# Editing a minibinder against a cyanobacterial hydrogenase maturation protease

Target, a hydrogenase maturation protease from Cyanobacteriota: MNSNISPILQTQNKSFIVIGYGNDLRSDDGIGPRVAAEVEAWRMPNVKSLAVHQLTPEIADTIKDVYGVIFVDACQLPDVQEVQVLTIEPEETGKSMTHNVDPRSLLALSQTLYNSHPHAWCINVPAINFEMGETLSPIAETGVSQALEKINFILRQQTDLHEI

Starting minibinder, 73 residues: PSEPEKMILKLINSAGIVLGMFGKYVENVVLDNSLSGEEKKEKYRANKKKYGETLALTFMKIDENMKKVAAEN

Co-folded model of the target and the binder:
Amino acid sequence: MNSNISPILQTQNKSFIVIGYGNDLRSDDGIGPRVAAEVEAWRMPNVKSLAVHQLTPEIADTIKDVYGVIFVDACQLPDVQEVQVLTIEPEETGKSMTHNVDPRSLLALSQTLYNSHPHAWCINVPAINFEMGETLSPIAETGVSQALEKINFILRQQTDLHEI
Amino acid sequence: PSEPEKMILKLINSAGIVLGMFGKYVENVVLDNSLSGEEKKEKYRANKKKYGETLALTFMKIDENMKKVAAEN
Repeated sequence: MNSNISPILQTQNKSFIVIGYGNDLRSDDGIGPRVAAEVEAWRMPNVKSLAVHQLTPEIADTIKDVYGVIFVDACQLPDVQEVQVLTIEPEETGKSMTHNVDPRSLLALSQTLYNSHPHAWCINVPAINFEMGETLSPIAETGVSQALEKINFILRQQTDLHEI
Repeated sequence: PSEPEKMILKLINSAGIVLGMFGKYVENVVLDNSLSGEEKKEKYRANKKKYGETLALTFMKIDENMKKVAAEN
């Protein structure tokens, strides 16, 4: 590695944070934290990871200055067997303030409080079992692998290293 | 409305988002049977501080924009 070139390239590279959320004591609801842990093990200097039980408002401060944020969550849909990747934008004013907090609300906080928000993706991973437990189902294990592939694809697409 | 007035409306919406997050967090903690009462109390206390800090920032920005509204006259 050329130290002079590598530090300059790393500071010029687009920064990302992968946020996996869910309760890892509820079987497949641990998909998000599991994906975040796997991304951390990649040890990519421009990619950080965060595993949390749920989304909280200080995360808006955490993400305000990164180029991209990738949210990973378990999705319980009967007919869905593959990982979904969606681009998302900040939530419009007037959304409900009850029930589930979603990533779009967090982007809205980042934009309003810090005058900045990153590019954002949601990765919805198929899940079937939410009973107490720490073991992912076979479908969830496959979904973790697929989510990691989608994250790698996003990272490669968003960098200039693939252009001529 | 003027730019600071528009910002105030957005900040009011932000306060609602923070309160919604806080409500959902407390509900999840209270209903989590894997937590002891002491663990629930500690999680609530630690996170209440974070939500309070975000709300305080929101109110400070509303005050800043309200001063701009007053100066527009």

The target site combines helical residues P57, E58, S105, L106, A108, L109, T112, L113 and Y114 with loop residues Q54, L55, T56 and T93. Two binder helices face it. The structures here are computed rather than measured, so every effect on binding is a prediction.

Each variant is made from the working design, the best so far, and compared with it. Initially, that is the starting sequence.

## I17V

Does I17V strengthen or weaken the complex with the target?

Prediction: It weakens it. Binder I17, on helix 1, rests against target S105 and L109. Valine keeps the branched shape but is one carbon shorter, so it may fall short of that surface. The variant cannot be placed reliably on the target, leaving its contacts unknown. I17 stays.

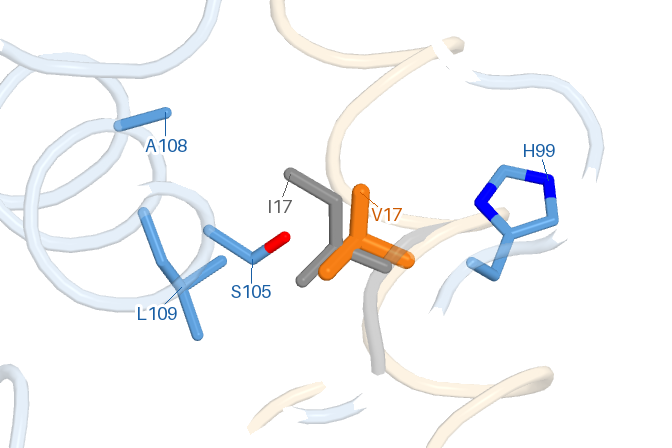
I17V near target H99, S105, A108 and L109, with the old side chain gray, the new one orange and target residues blue. The close-ups each come from a single predicted structure, whose polar contacts are dashed; the text goes by what most predictions agree on, which may be fewer bonds.

## S14Y/K61A

Does S14Y/K61A hurt or help binding?

Prediction: It hurts. Binder S14 grazes target L109 and T112, while binder K61 lies against target L113 and hydrogen-bonds to its backbone. Tyrosine may crowd the first spot, and alanine cannot supply lysine's side-chain hydrogen bond. No dependable arrangement of the complex emerges, and either edit could be responsible. Neither is kept.

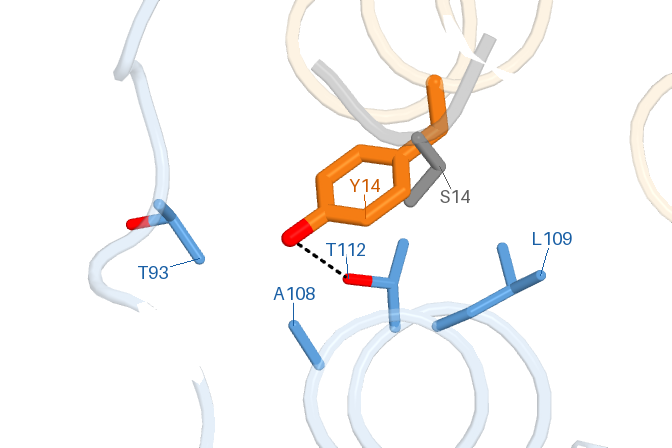
S14Y beside target T93, A108, L109 and T112.

## T54V

If T54V is introduced, what happens to binding?

Prediction: Binding stays put. Binder T54, on helix 2, contacts target P57. Valine, similar in shape but with a methyl replacing the hydroxyl, keeps that contact and also meets target E58. The hydroxyl therefore seems dispensable, though removing it brings no advantage. T54 stays.

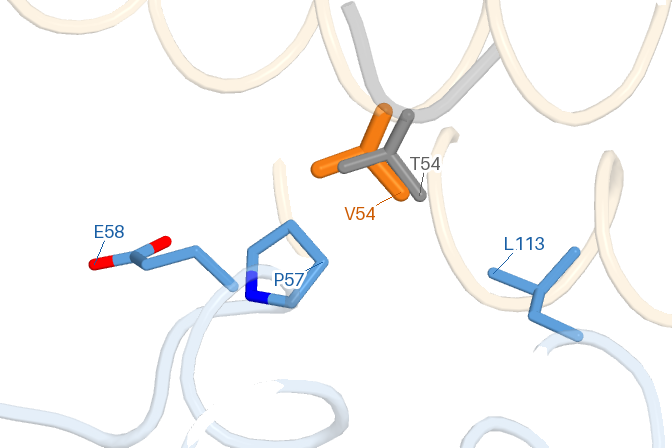
T54V with target P57, E58 and L113.

## L19F

Does L19F compromise recognition of the target?

Prediction: No, recognition is essentially unaffected. Neither leucine nor phenylalanine at this helix 1 position makes lasting contact with the target, so the larger ring presumably has little to act on. The edit is dropped.

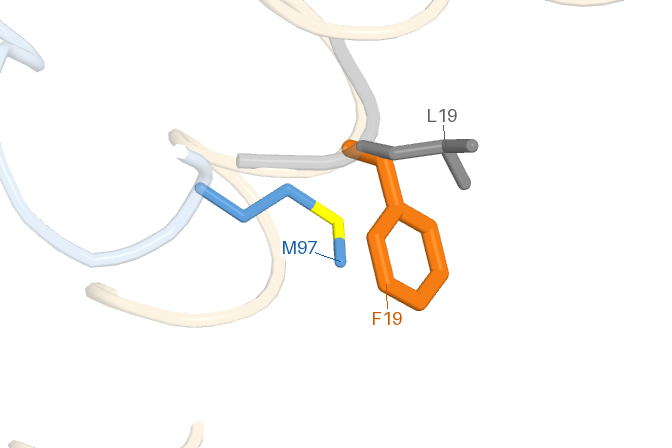
L19F with target M97.

## I17P

Is the I17P variant a weaker or stronger partner for the target?

Prediction: Far weaker, it appears. The edit removes the isoleucine that meets target S105 and L109, and the binder's placement becomes uncertain. Proline also lacks the backbone NH needed for helical hydrogen bonding. Distortion of helix 1 could explain why it costs more than valine. I17 is retained.

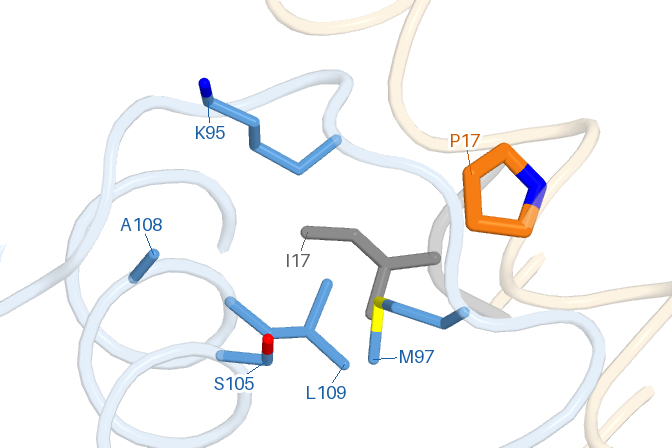
I17P near target K95, M97, S105, A108 and L109.

## Y51S

Would the Y51S variant bind better or worse than the working design?

Prediction: Far better. Binder Y51, on helix 2, presses against target T56 and P57, whereas serine only brushes P57. Meanwhile, helix 1 gains contacts: binder M21 with target L55, binder Y25 with target T56, and binder N28 packing against target Q54. Binder N13 loses its hydrogen bond to the backbone of target G94.

A plausible reading is that the bulky ring holds the binder off this target loop, and a small residue lets it settle. A side chain can touch the target and still be in the way. Y51S enters the working design.

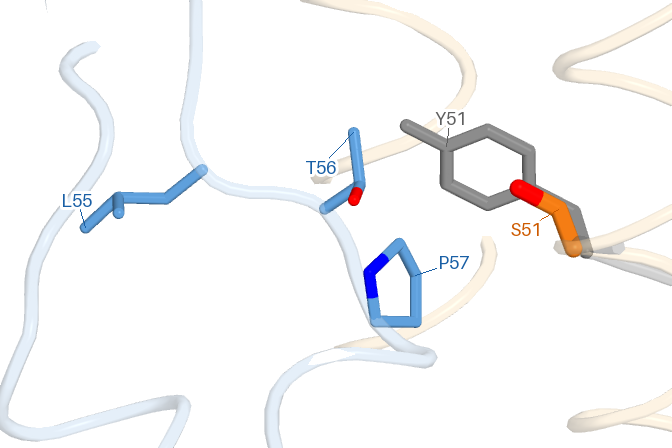
Y51S beside target L55, T56 and P57.

## N47Q

Does N47Q strengthen or weaken the complex?

Prediction: It strengthens it. Binder N47, on helix 2, scarcely reaches target T56. Glutamine carries the same amide one methylene farther out, lies against T56 and hydrogen-bonds to target E58. The extra reach probably brings a hydrogen-bond donor within range of that acidic residue. N47Q is carried forward with Y51S.

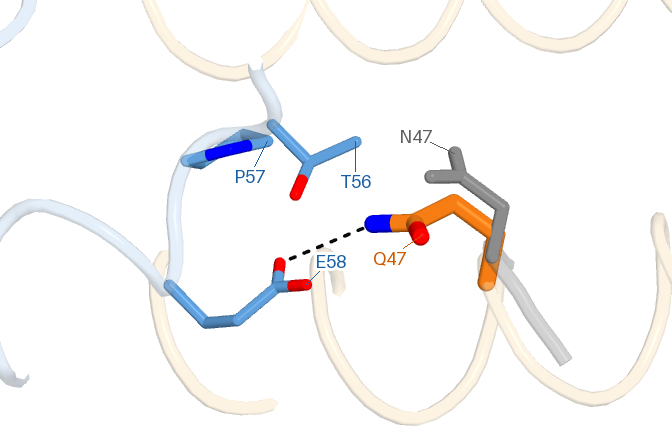
N47Q with target T56, P57 and E58.

## L9F/K10L

Does L9F/K10L hurt or help binding?

Prediction: Neither. On helix 1, binder L9 skims target T93, and phenylalanine there holds no persistent contact. Binder position 10 only grazes target T93 and T112, whether lysine or leucine. Added hydrophobic surface seems to earn nothing where the target hardly covers it. Both edits are dropped.

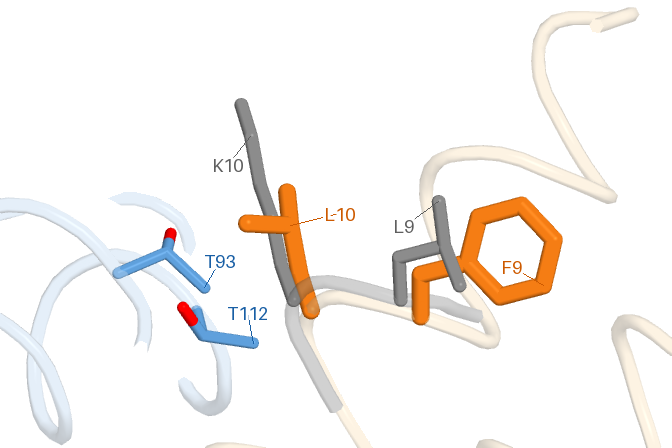
L9F/K10L near target T93 and T112.

## V69L

What happens to binding when V69L is introduced?

Prediction: It stays about the same. Binder position 69, near the end of helix 2, lies outside the interface with either side chain, which likely explains the indifference. V69 stays.

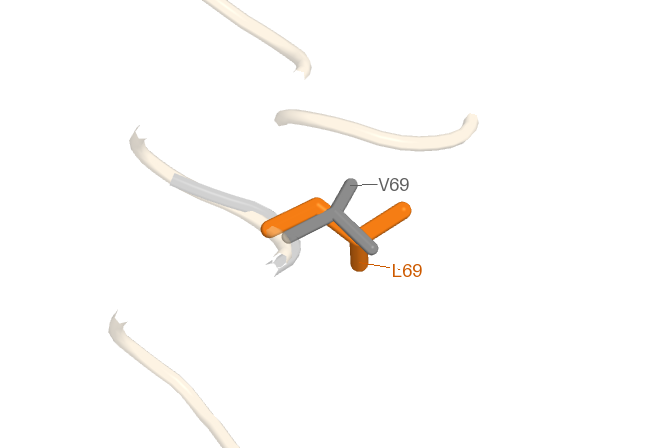
V69L, with no target residue close enough to be drawn.

## S14A/E27D

Does S14A/E27D compromise recognition of the target?

Prediction: No, recognition improves. Binder S14 lightly touches target L109 and T112, while alanine sits against T112. Alanine favors helices and has no hydroxyl to strip of water, which may suit this largely nonpolar spot. Binder position 27, also on helix 1, has no sustained target contact as glutamate or aspartate. The contacts point toward S14A, but no variant separates the two edits. Both join the working design.

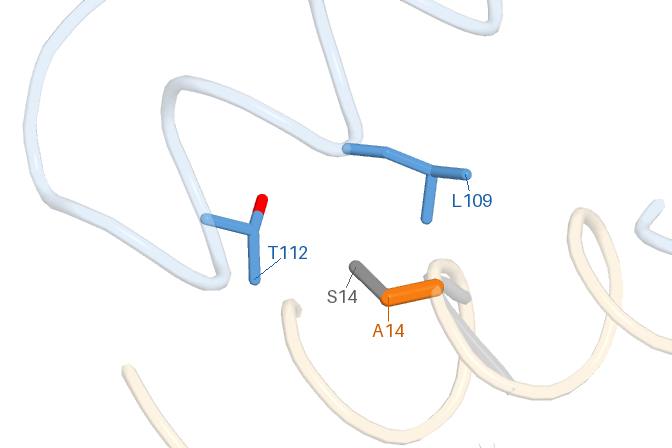
S14A beside target L109 and T112.

## M21F/K24Y

Is the M21F/K24Y variant a weaker or stronger partner?

Prediction: Weaker, it appears. Binder M21, on helix 1, nestles among target L55, T56, P57 and L106. Phenylalanine keeps these and adds target V101 and S105. Binder K24 only skims target Q54, whereas tyrosine leans on target V101. Binder Y25 loses its contact with target Q54.

The added contacts do not explain the decline. Rigid rings may fit less comfortably than flexible chains, but neither edit can be blamed alone. The pair is dropped.

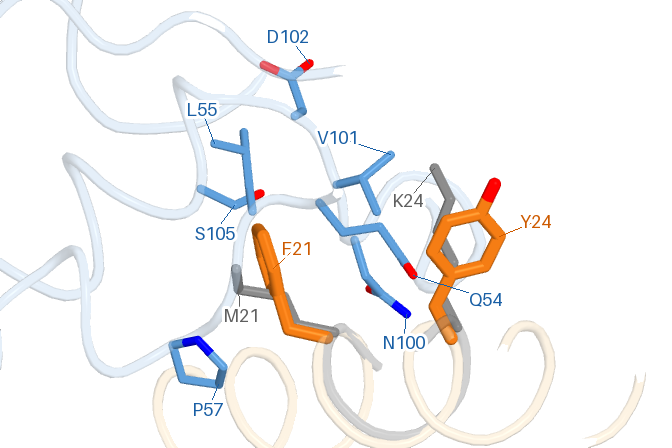
M21F/K24Y among target Q54, L55, P57, V101 and S105.

## M21I

Would the M21I variant bind better or worse than the working design?

Prediction: Worse. Isoleucine keeps methionine's contacts with target T56, P57 and L106 but loses L55. Added packing between binder N28 and target Q54 apparently does not compensate. Methionine's long, unbranched chain may follow this surface better than a shorter, branched one. M21 stays.

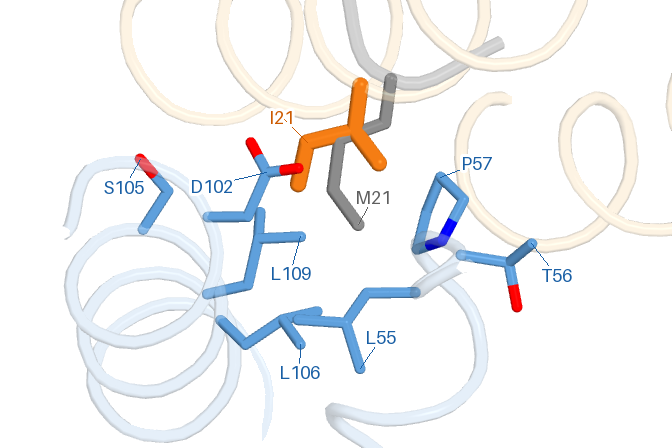
M21I among target L55, T56, P57 and L106.

## K10R

Does K10R strengthen or weaken the complex?

Prediction: It does neither. Lysine and arginine are both long and positively charged, and each makes only glancing contact with target T112. Together with L9F/K10L, this suggests a tolerant position at the rim. K10 stays.

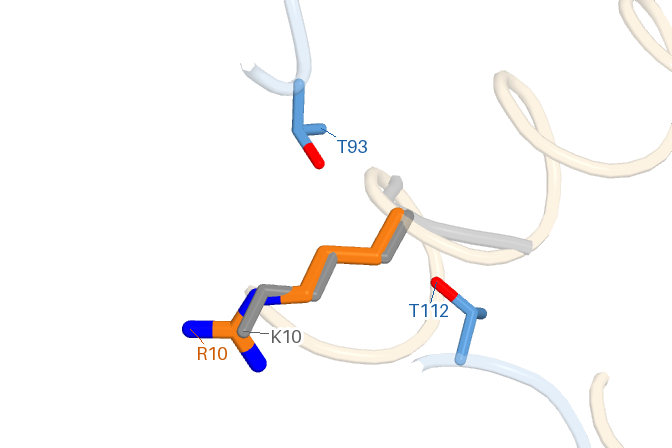
K10R near target T93 and T112.

## T58S

Does T58S hurt or help binding?

Prediction: Neither. Binder T58, on helix 2, rests against target L113. Serine lacks its methyl group and hardly reaches that leucine, so this contact seems to contribute little. T58 stays.

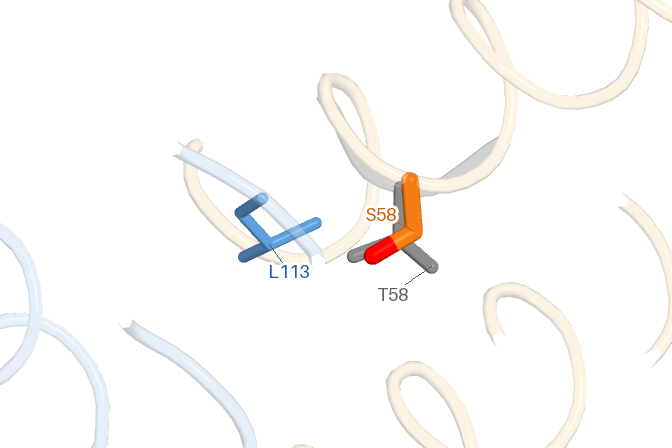
T58S beside target L113.

## I17N

If I17N is introduced, what happens to binding?

Prediction: Binding decreases. Asparagine trades isoleucine's packing against target S105 and L109 for a hydrogen bond to the S105 backbone. Binder M21 leaves target L55 and T56 and picks up S105, while binder K24 and N28 gain packing with target H99 and Q54, respectively. The new bond probably cannot repay the lost nonpolar contact and the cost of burying an amide. I17 is kept.

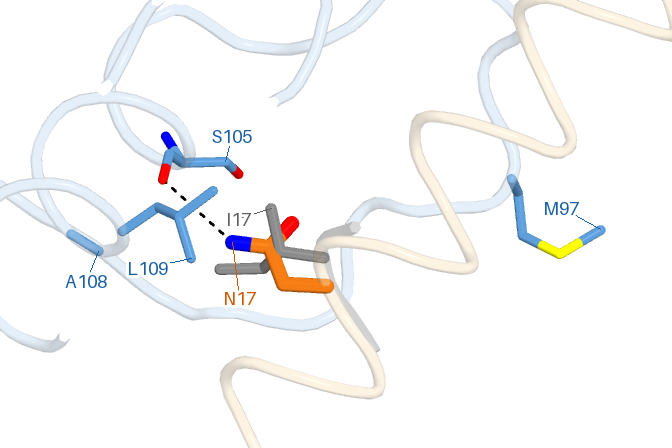
I17N near target M97, S105, A108 and L109.

## V18F

Does V18F compromise recognition of the target?

Prediction: Yes, severely. Binder V18, on helix 1, bridges target P57 and L109. Phenylalanine retains only P57, and binder Y25 loses contact with target T56. The ring is probably too large for the space and displaces its neighbors. V18 stays.

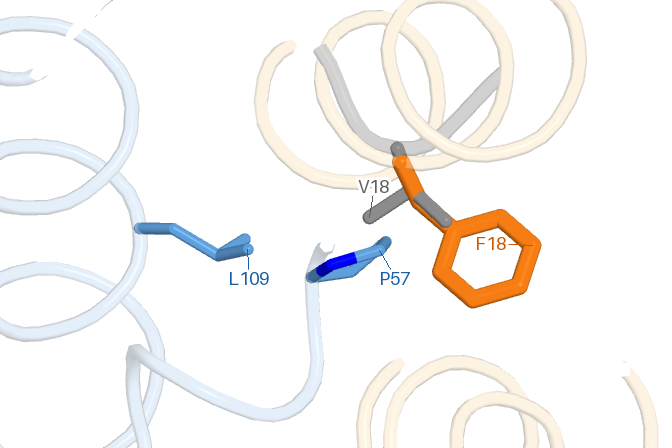
V18F with target P57 and L109.

## S14A/E27D/N47Q/Y51S

The best design overall carries these four edits and is predicted to bind far better than the start, with a confidently modeled interface.

Final sequence: PSEPEKMILKLINAAGIVLGMFGKYVDNVVLDNSLSGEEKKEKYRAQKKKSGETLALTFMKIDENMKKVAAEN

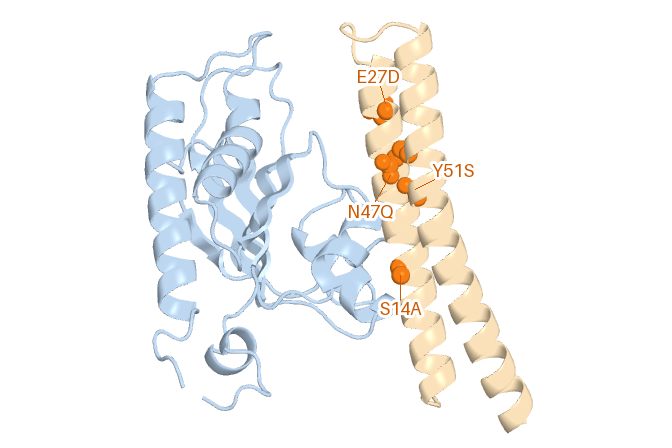
The final complex, with the target pale blue, the binder pale orange and side chains that differ from the start as orange spheres.

## What this target wants from a binder

On binder helix 1, the predictions favor a closely fitted nonpolar ridge: I17 against target S105 and L109, compact V18 between target P57 and L109, and flexible M21 across target L55, T56, P57 and L106. Small A14 facing target T112 is also favored, though only tested alongside D27.

On helix 2, they favor a small residue such as serine at 51 and glutamine at 47, long enough to hydrogen-bond to target E58. Binder Y25, N28, K50, L57 and K61 flank this core, but no variant isolates their contributions. The substitutions tried at binder positions 9, 10, 19, 54, 58 and 69 make little predicted difference.

The predictions argue against aromatic bulk at binder positions 18 and 51, a shorter or polar side chain at 17 and especially proline there, isoleucine at 21, and the pairs S14Y/K61A and M21F/K24Y. They favor side chains that fit the available space, even where a larger one would touch more of the target.